How does a small protein grip a surface where greasy side chains lie among charges, amides and exposed backbone? Covering the greasy parts is generally favorable, but every polar group that loses its water needs a new partner. That is the problem at this site on our target, a mannosyl-glycoprotein endo-beta-N-acetylglucosamidase-like domain-containing protein from Chloroflexota.

The target sequence: MIIIFGLIIAWWLTTTTTAAFPFAQSYSVLGKPTISADFINRVLAHYHSPAAGKGQALYDDGVKYGIDPVYALAFFMHESSFGTTGVATATHSLGNIRYSEGYQNYEGYRKYGTWEEGFKDWYWLISDQYVRQWGLTTVDQIIPVYAPSSDNNDVVAYIQAVKNAVDTWRGGTVEIS

The starting design, a 63-residue minibinder: MKEEKKKLKEKLNKIVEKIYEKVEEYKKKTKNKEDKSELKKEFREEIEELNKEMMEVVEKLEE

Modelled complex:
């Protein structure tokens, strides 16, 4: 079996070009960055995030953990509007990760001393627990477990919001419509 | 239509609950064990099956 199917499929499609449907993306969080640190900073600044200016740290952790930072950015937008809502300012967590033993606890959420610590813990949670230990790699697989509807999340809306943000930002547009 | 989506959301919740239950069972079974290899394999297989069920429900909800 050929393990380079993505290349073969892309090669085949370039000869047919005009398929009426775009490729169905899997929205796997794994991969190299598809957005730059400068672009991340532009998104954070546009949405008035208290973490504005930290785009390089967010990018670097993505490279370190093998997670495309566009997904970190999308989760952070949906969870806390980049830290402009809820408890994120007090916790330094854009991802609203629930408390567990070994962390500081703020109203049931993990609390960090800096934004950079919050980024690192989010990437570690996704890469180590979800991906490595549990084998969940796509947003469709991760989000129902990460933000279950039993915690008052609209799982389908969350998945669609993340996919829309990823597509928008990969296209070079900062503002989500 | 709303009733069908409500049933799908309830099914999704139950699948997610089963995932958390399997995670807790794995933690308990592997506590203080040096060799976790068979339990880890069983755990990954169970999560894979629950993931397949979950994806079917999510796909229907996204329609």
């Amino acid at each position: 079996m050929i393990i380079i199917f993505g290349l073969i499929i892309a090669w085949w499609l370039t000869t047919t070009t005009t398929a009426a449907f775009p490729f169905a993306q899997s929205y796997s969080v794994l991969g190299k960055p598809t957005i730059s640190a400068d672009f991340i900073n532009r998104v954070l600044a546009h949405y008035h995030s208290p973490a504005a200016g930290k785009g390089q740290a967010l990018y670097d952790d993505g490279v370190k953990y093998g997670i495309d930072p566009v997904y970190a950015l999308a989760f952070f937008m949906h969870e806390s509007s980049f830290g402009t809502t809820g408890v994120a300012t007090a916790t330094h967590s854009l991802g609203n990760i629930r408390y567990s033993e070994g962390y500081q606890n703020y109203e049931g959420y993990r609390k960090y001393g800096t934004w950079e610590e919050g980024f690192k813990d989010w990437y570690w949670l996704i890469s180590d627990q979800y991906v490595r230990q549990w084998g969940l790699t796509t947003v469709d697989q991760i989000i129902p477990v990460y933000a279950p509807s039993s915690d008052n999340n609209d799982v389908v809306a969350y998945i669609q919001a993340v996919k829309n943000a990823v597509d928008t930002w990969r296209g070079g547009t900062v503002e989500i419509s | 239509m709303k009733e069908e989506k409500k049933k799908l959301k309830e099914k999704l919740n139950k699948i997610v609950e089963k995932i958390y239950e399997k995670v807790e069972e794995y933690k308990k079974k592997t506590k203080n064990k040096e060799d976790k290899s068979e339990l880890k394999k069983e755990f990954r297989e169970e999560i894979e099956e629950l993931n397949k069920e979950m994806m079917e429900v999510v796909e229907k909800l996204e329609e």

None of these binders has been made or tested, and all structures and binding effects are computed.

On binder helix 1, L12 rests against target V155, V16 against P144 and V23 against W134. N13 hydrogen-bonds to S149, while Y20 covers V145 and bonds to its backbone. On helix 2, F43 meets W134, R44 bonds to the backbone of R132, and N51, M54 and M55 spread across L136, D140, Q141, P144 and V145. Near the end, L61 touches V156 and E62 pairs with K163.

Throughout, residues numbered 129 and above are the target's, and all replacements are in the binder. Each variant is compared with the working design, the best so far.

Would N13Q+R44K, with one replacement in each helix, make a stronger or a weaker candidate?

Result: Weaker, the prediction suggests. N13 bonds to S149 and R44 to the R132 backbone, whereas the variant has no reliable placement on the target. Glutamine lengthens the amide's reach and lysine offers fewer hydrogen-bond donors than arginine, so either could disturb a bond.

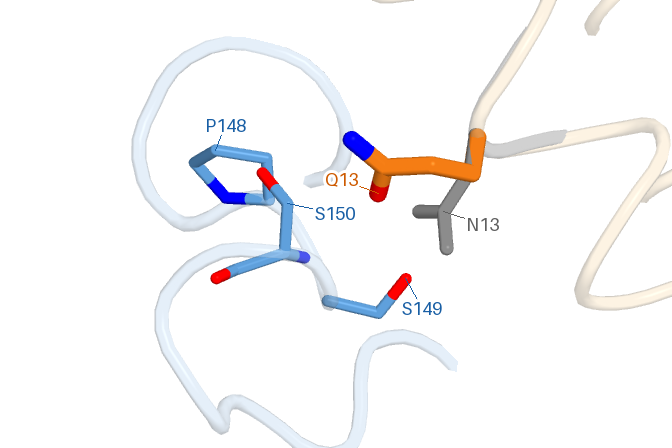
N13Q overlaid on the earlier pose near target P148, S149 and S150, with the old side chain gray, the new one orange and target residues blue. The close-ups each come from a single predicted structure, whose polar contacts are dashed; the text counts only contacts that most of the models share.

True or false: Y20H+K40L, in helices 1 and 2, binds less tightly than the working design.

Result: True, it is predicted to bind less tightly. Leucine removes a positive charge near target R132, which sounds helpful, but the shorter histidine may fail to reproduce tyrosine's packing and hydrogen bond at V145. No dependable complex emerges, and the two effects cannot be separated.

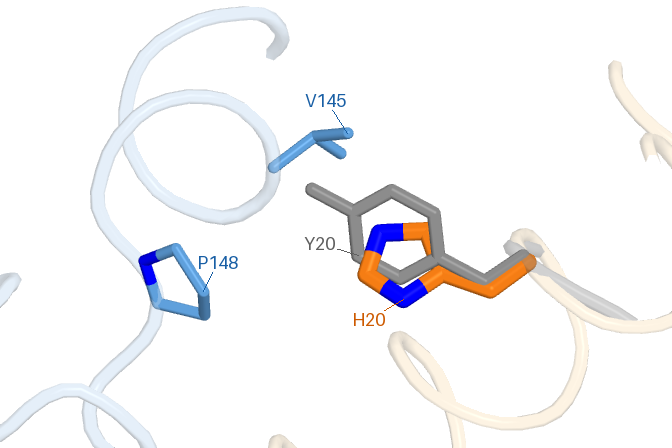
Y20H overlaid on the earlier pose, beside target V145 and P148.

Suppose E62D goes in at the end of helix 2. What happens to binding?

Result: Predicted binding decreases. E62 forms a salt bridge with K163 and a hydrogen bond to Q160, despite lying near negatively charged D140. Aspartate keeps the charge but is one carbon shorter, so it may miss those partners, although its position is uncertain.

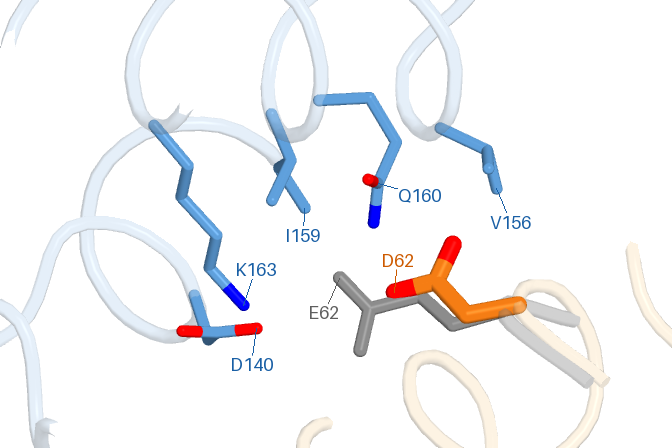
E62D overlaid on the earlier pose, near target D140, Q160 and K163.

Is R44I, in helix 2, a stronger or a weaker candidate?

Result: Weaker, by prediction. Isoleucine's side chain cannot donate the hydrogen bond that arginine gives to the R132 backbone. That loss may be why the variant finds no convincing fit.

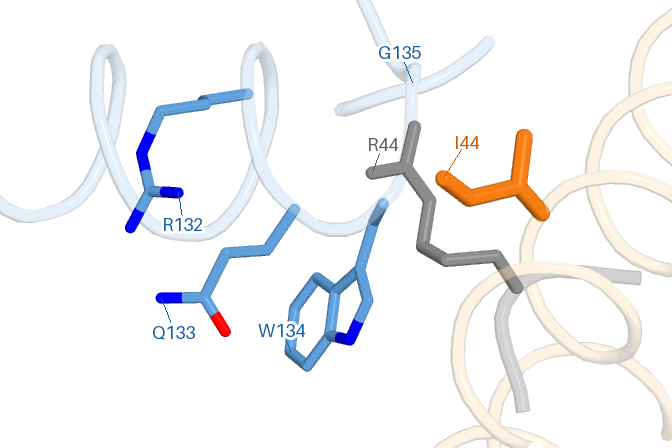
R44I beside target R132, Q133, W134 and G135.

True or false: I47F, a turn further along helix 2, loosens binding.

Result: True, computed binding is weaker. I47 only grazes W134 and L136, so a larger side chain might seem able to fill a gap. Yet the variant cannot be placed with confidence, perhaps because a rigid ring needs more room than is available.

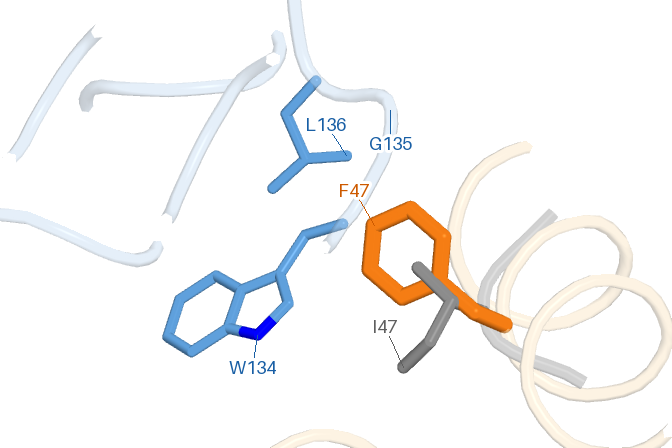
I47F overlaid on the earlier pose, by target W134, G135 and L136.

What happens to binding if N51V+V58L goes into helix 2?

Result: Predicted binding stays about level. V51 lies against L136 and Q141 just as asparagine does. L58 settles against P144 and I159, which valine only brushes. The added hydrophobic contact brings no net gain in this pair, and the starting sequence remains the working design.

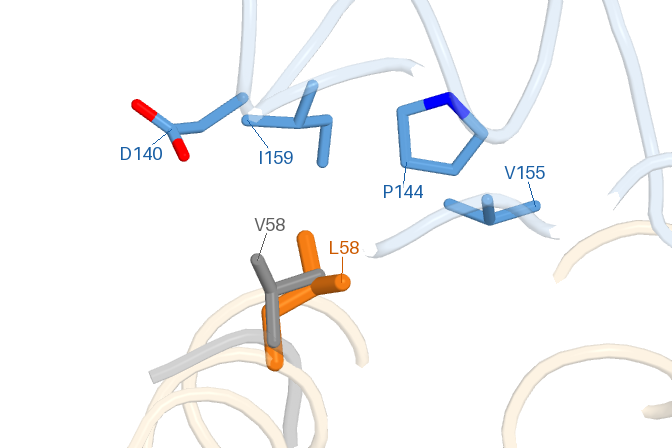
V58L among target D140, P144, V155 and I159.

Would Y20L+R44Y, changing both helices, strengthen or weaken the candidate?

Result: It is expected to weaken it. Leucine lacks the ring and hydroxyl that Y20 presents to V145, and tyrosine replaces the flexible, charged donor that reaches the R132 backbone. Both backbone bonds are at risk, though without a trustworthy pose we cannot say what survives.

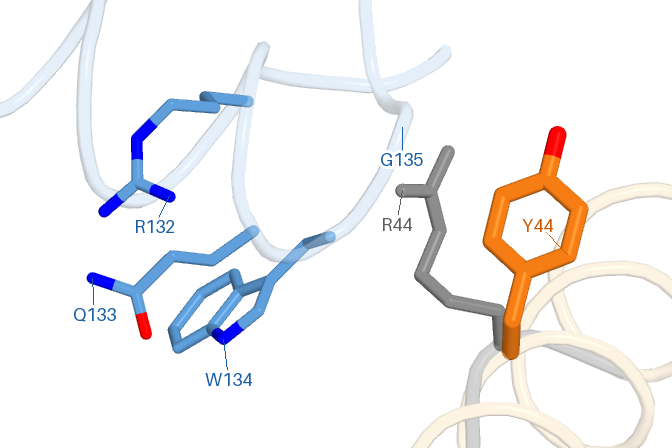
R44Y overlaid on the earlier pose, alongside target R132 through G135.

True or false: Y20I+L61M, in helix 1 and near the tip of helix 2, holds the target less tightly.

Result: True, as modelled. Branched isoleucine is a poor mimic of tyrosine at V145, and methionine is more flexible than the leucine resting on V156. Either may contribute, and the bound arrangement is unresolved.

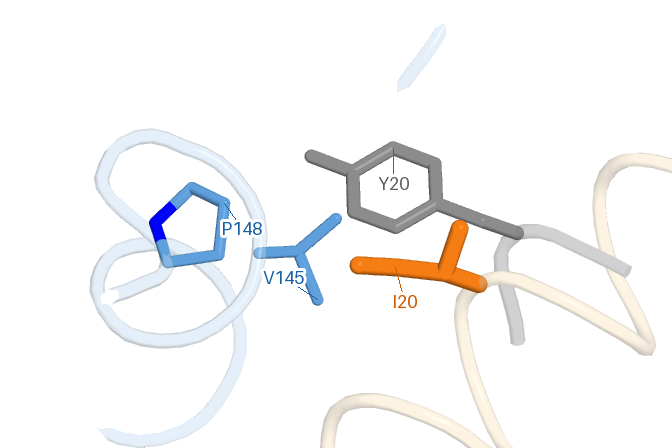
Y20I next to target V145 and P148.

Now put V23K into helix 1. What happens to binding?

Result: Predicted binding increases. Valine simply touches W134, whereas lysine keeps that contact and adds a hydrogen bond to Q129. Binder I19 also gains contact with V145. Lysine probably suits this spot because its carbon chain can lie against the ring while its amino group reaches a polar partner. V23K enters the working design.

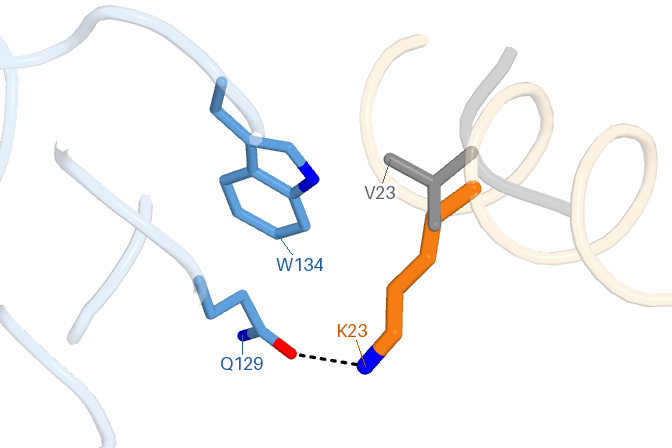
V23K with target Q129 and W134.

Would R44K+I47V, both in helix 2, give a stronger or a weaker candidate?

Result: Stronger, the prediction says. In the current working design R44 only skims the target, and K44 restores the bond to the R132 backbone. V47 keeps isoleucine's contact with W134 using less bulk. Elsewhere V16 gains packing against V145 and K23 against Q129, while I19 loses its hold on V145.

Both replacements are carried forward, though neither can take sole credit. Recall that R44K fares worse alongside N13Q in the starting design, so a losing pair need not rule out both its members.

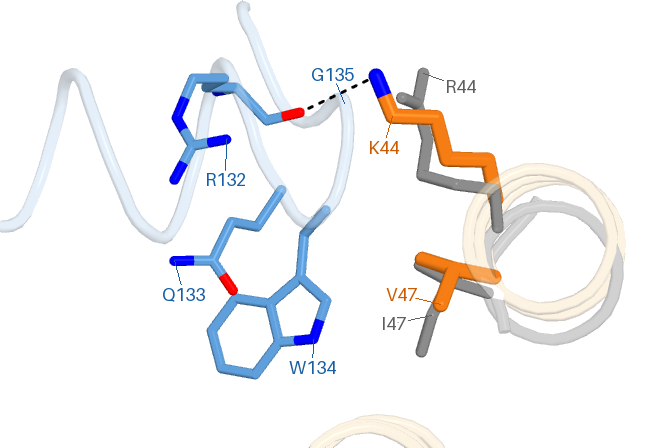
R44K+I47V beside target R132, Q133, W134 and G135.

True or false: Y20W, in helix 1, binds less tightly than this working design.

Result: True, modelled binding is weaker. Both rings lie against W134 and V145, but only tyrosine bonds to the V145 backbone. In this background, the larger ring apparently does not make up for the missing bond.

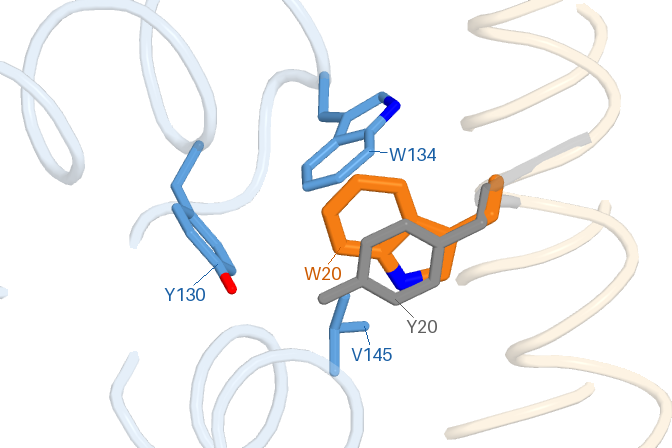
Y20W among target Y130, W134 and V145.

Suppose K9F+N13R+E62Y goes in, altering helix 1 and the end of helix 2. How does binding respond?

Result: Predicted binding falls sharply, leaving no credible pose. In the working design K9 just brushes S149, N13 bonds to S149 and the S150 backbone, and E62 rests on V156 near D140. Exchanging a compact amide for a long arginine is a plausible cause, but the two new rings could also matter.

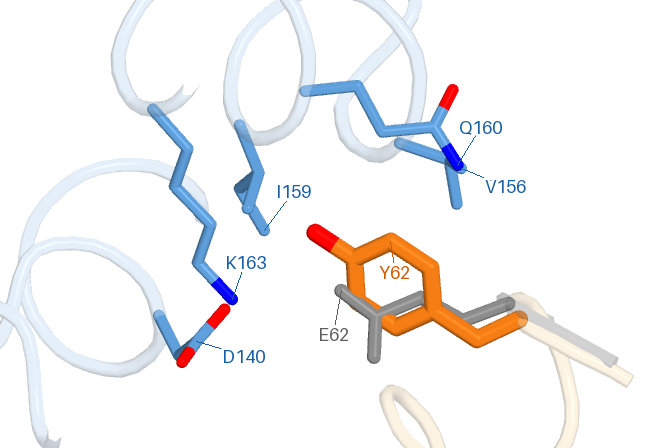
E62Y overlaid on the earlier pose, near target D140, V156 and K163.

Is E48Q, in helix 2, a stronger or a weaker candidate?

Result: Much weaker, by prediction. E48 has no lasting contact with the target, and Q48 scarcely reaches W134 and G135, so the contacts do not explain the drop. The negative charge might support the binder's own helix, but that is conjecture.

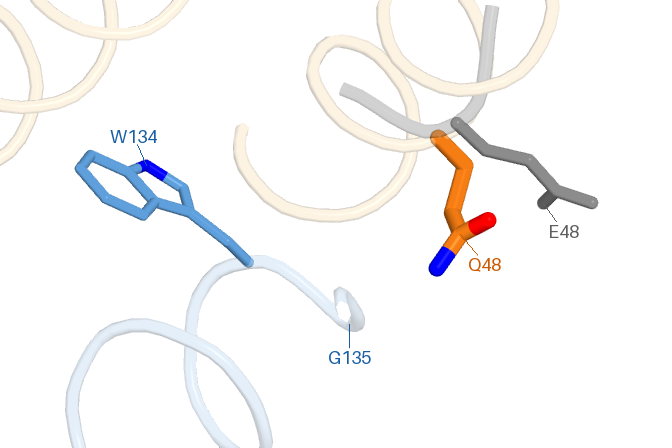
E48Q near target W134 and G135.

True or false: I19V, in helix 1, loosens the grip.

Result: True, and the predicted loss is large. I19 now leans on W134, and with valine the complex is no longer well defined. Removing a single carbon may leave a gap beside the ring. The same trim is accommodated at position 47 alongside R44K, so how conservative a replacement is seems to depend on its surroundings.

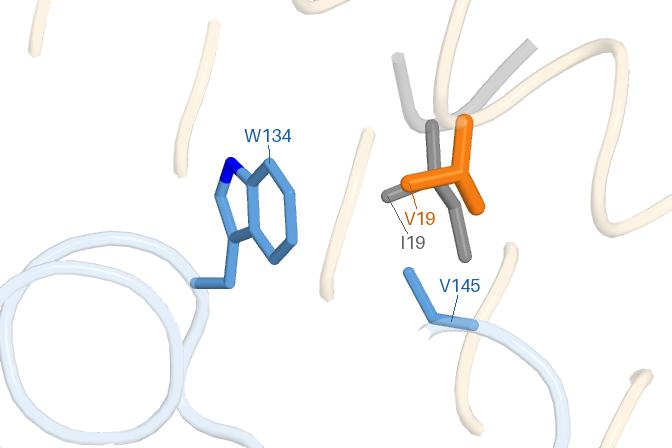
I19V beside target W134 and V145.

What happens to binding when E17D+Y20W+E21D goes into helix 1?

Result: Computed binding increases. W20 again lies against W134 and V145 without tyrosine's backbone bond, and positions 17 and 21 make no persistent target contact before or after. Since Y20W alone is unfavorable, one or both aspartates appear to tip the balance, though the contacts do not show how. Shorter neighbors might change how the helix presents the ring. All three replacements join the working design.

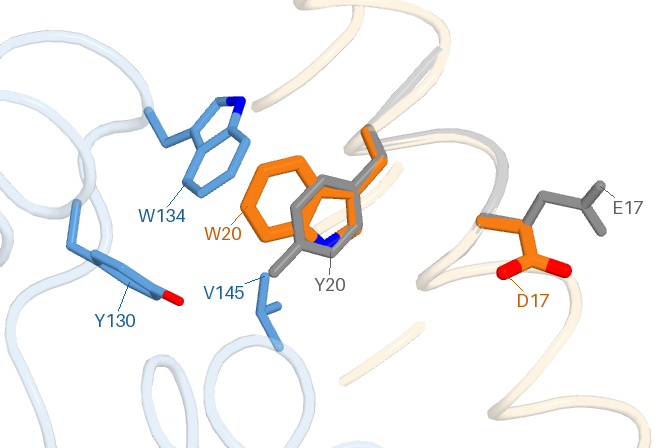
Y20W and E17D, with target Y130, W134 and V145.

Would N13G, in helix 1, make a stronger or a weaker candidate?

Result: Far weaker, as modelled. N13 bonds to S149 and the S150 backbone while nestling against S150. Glycine has no side chain to do any of this and also tends to destabilize helices. Either effect could explain why no reliable complex appears.

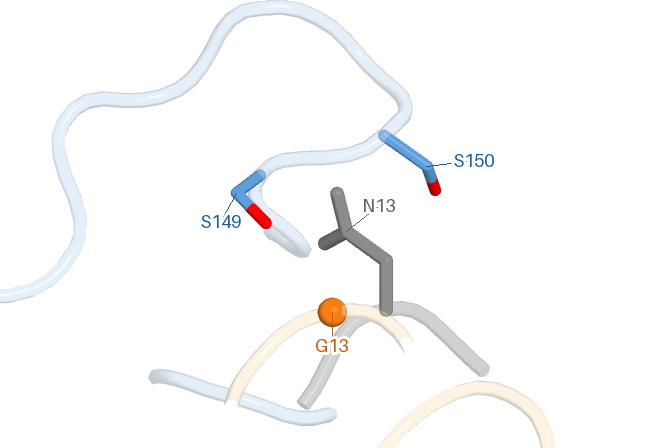
N13G next to target S149 and S150.

True or false: V58I, in helix 2, binds less tightly than the working design.

Result: False, predicted binding is roughly equal. Isoleucine makes fuller contact with P144 and I159 than valine does, but as with leucine earlier, no clear advantage follows. V58 stays.

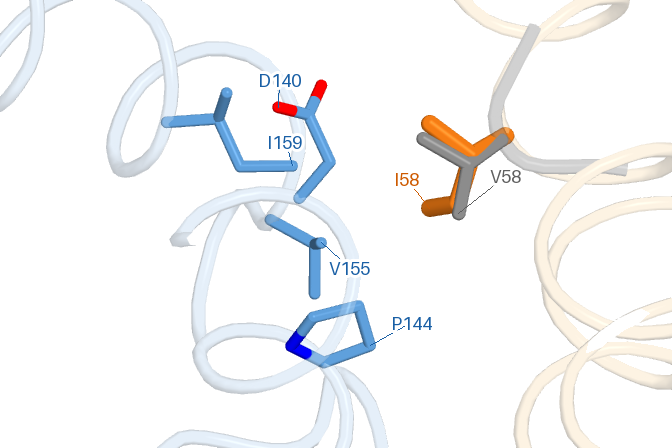
V58I among target D140, P144, V155 and I159.

The best design overall carries E17D+Y20W+E21D+V23K+R44K+I47V. It is predicted to bind far better than the start, with a confidently modelled interface.

Its sequence: MKEEKKKLKEKLNKIVDKIWDKKEEYKKKTKNKEDKSELKKEFKEEVEELNKEMMEVVEKLEE

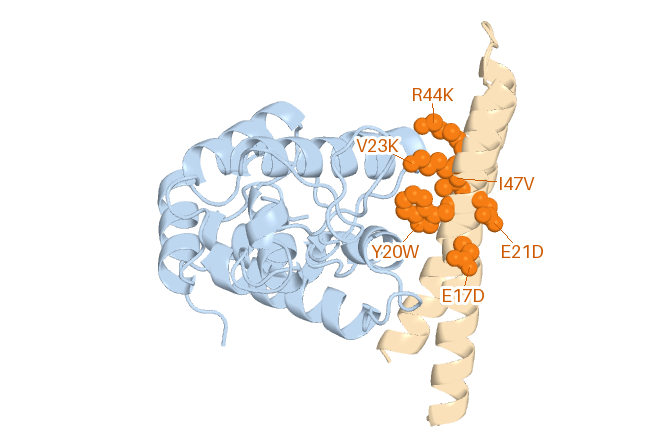
The final complex, with the target pale blue, the binder pale orange and side chains that differ from the start as orange spheres.

So what does this target want from a binder? The predictions favor hydrophobic cover for target W134, supplied by binder I19, W20, F43, V47 and the carbon chain of K23. L12, V16 and M54 extend that cover over P144, V145 and V155, while N51 and M55 lie around Q141. Among polar groups, they favor a compact amide at 13 for S149 and S150, a long donor at 23 for Q129, and a flexible donor at 44 for the R132 backbone. Position 20 does best with a large aromatic ring: tyrosine, or tryptophan when accompanied by D17 and D21.

The predictions discourage shortening I19, stripping the side chain from N13 and neutralizing E48, and, at least in the starting design, placing a ring at 47 or shortening E62. Extra bulk at 58 offers no clear gain. They favor keeping K44 with V47, and W20 with its two aspartates, since each group shows its predicted benefit as a set.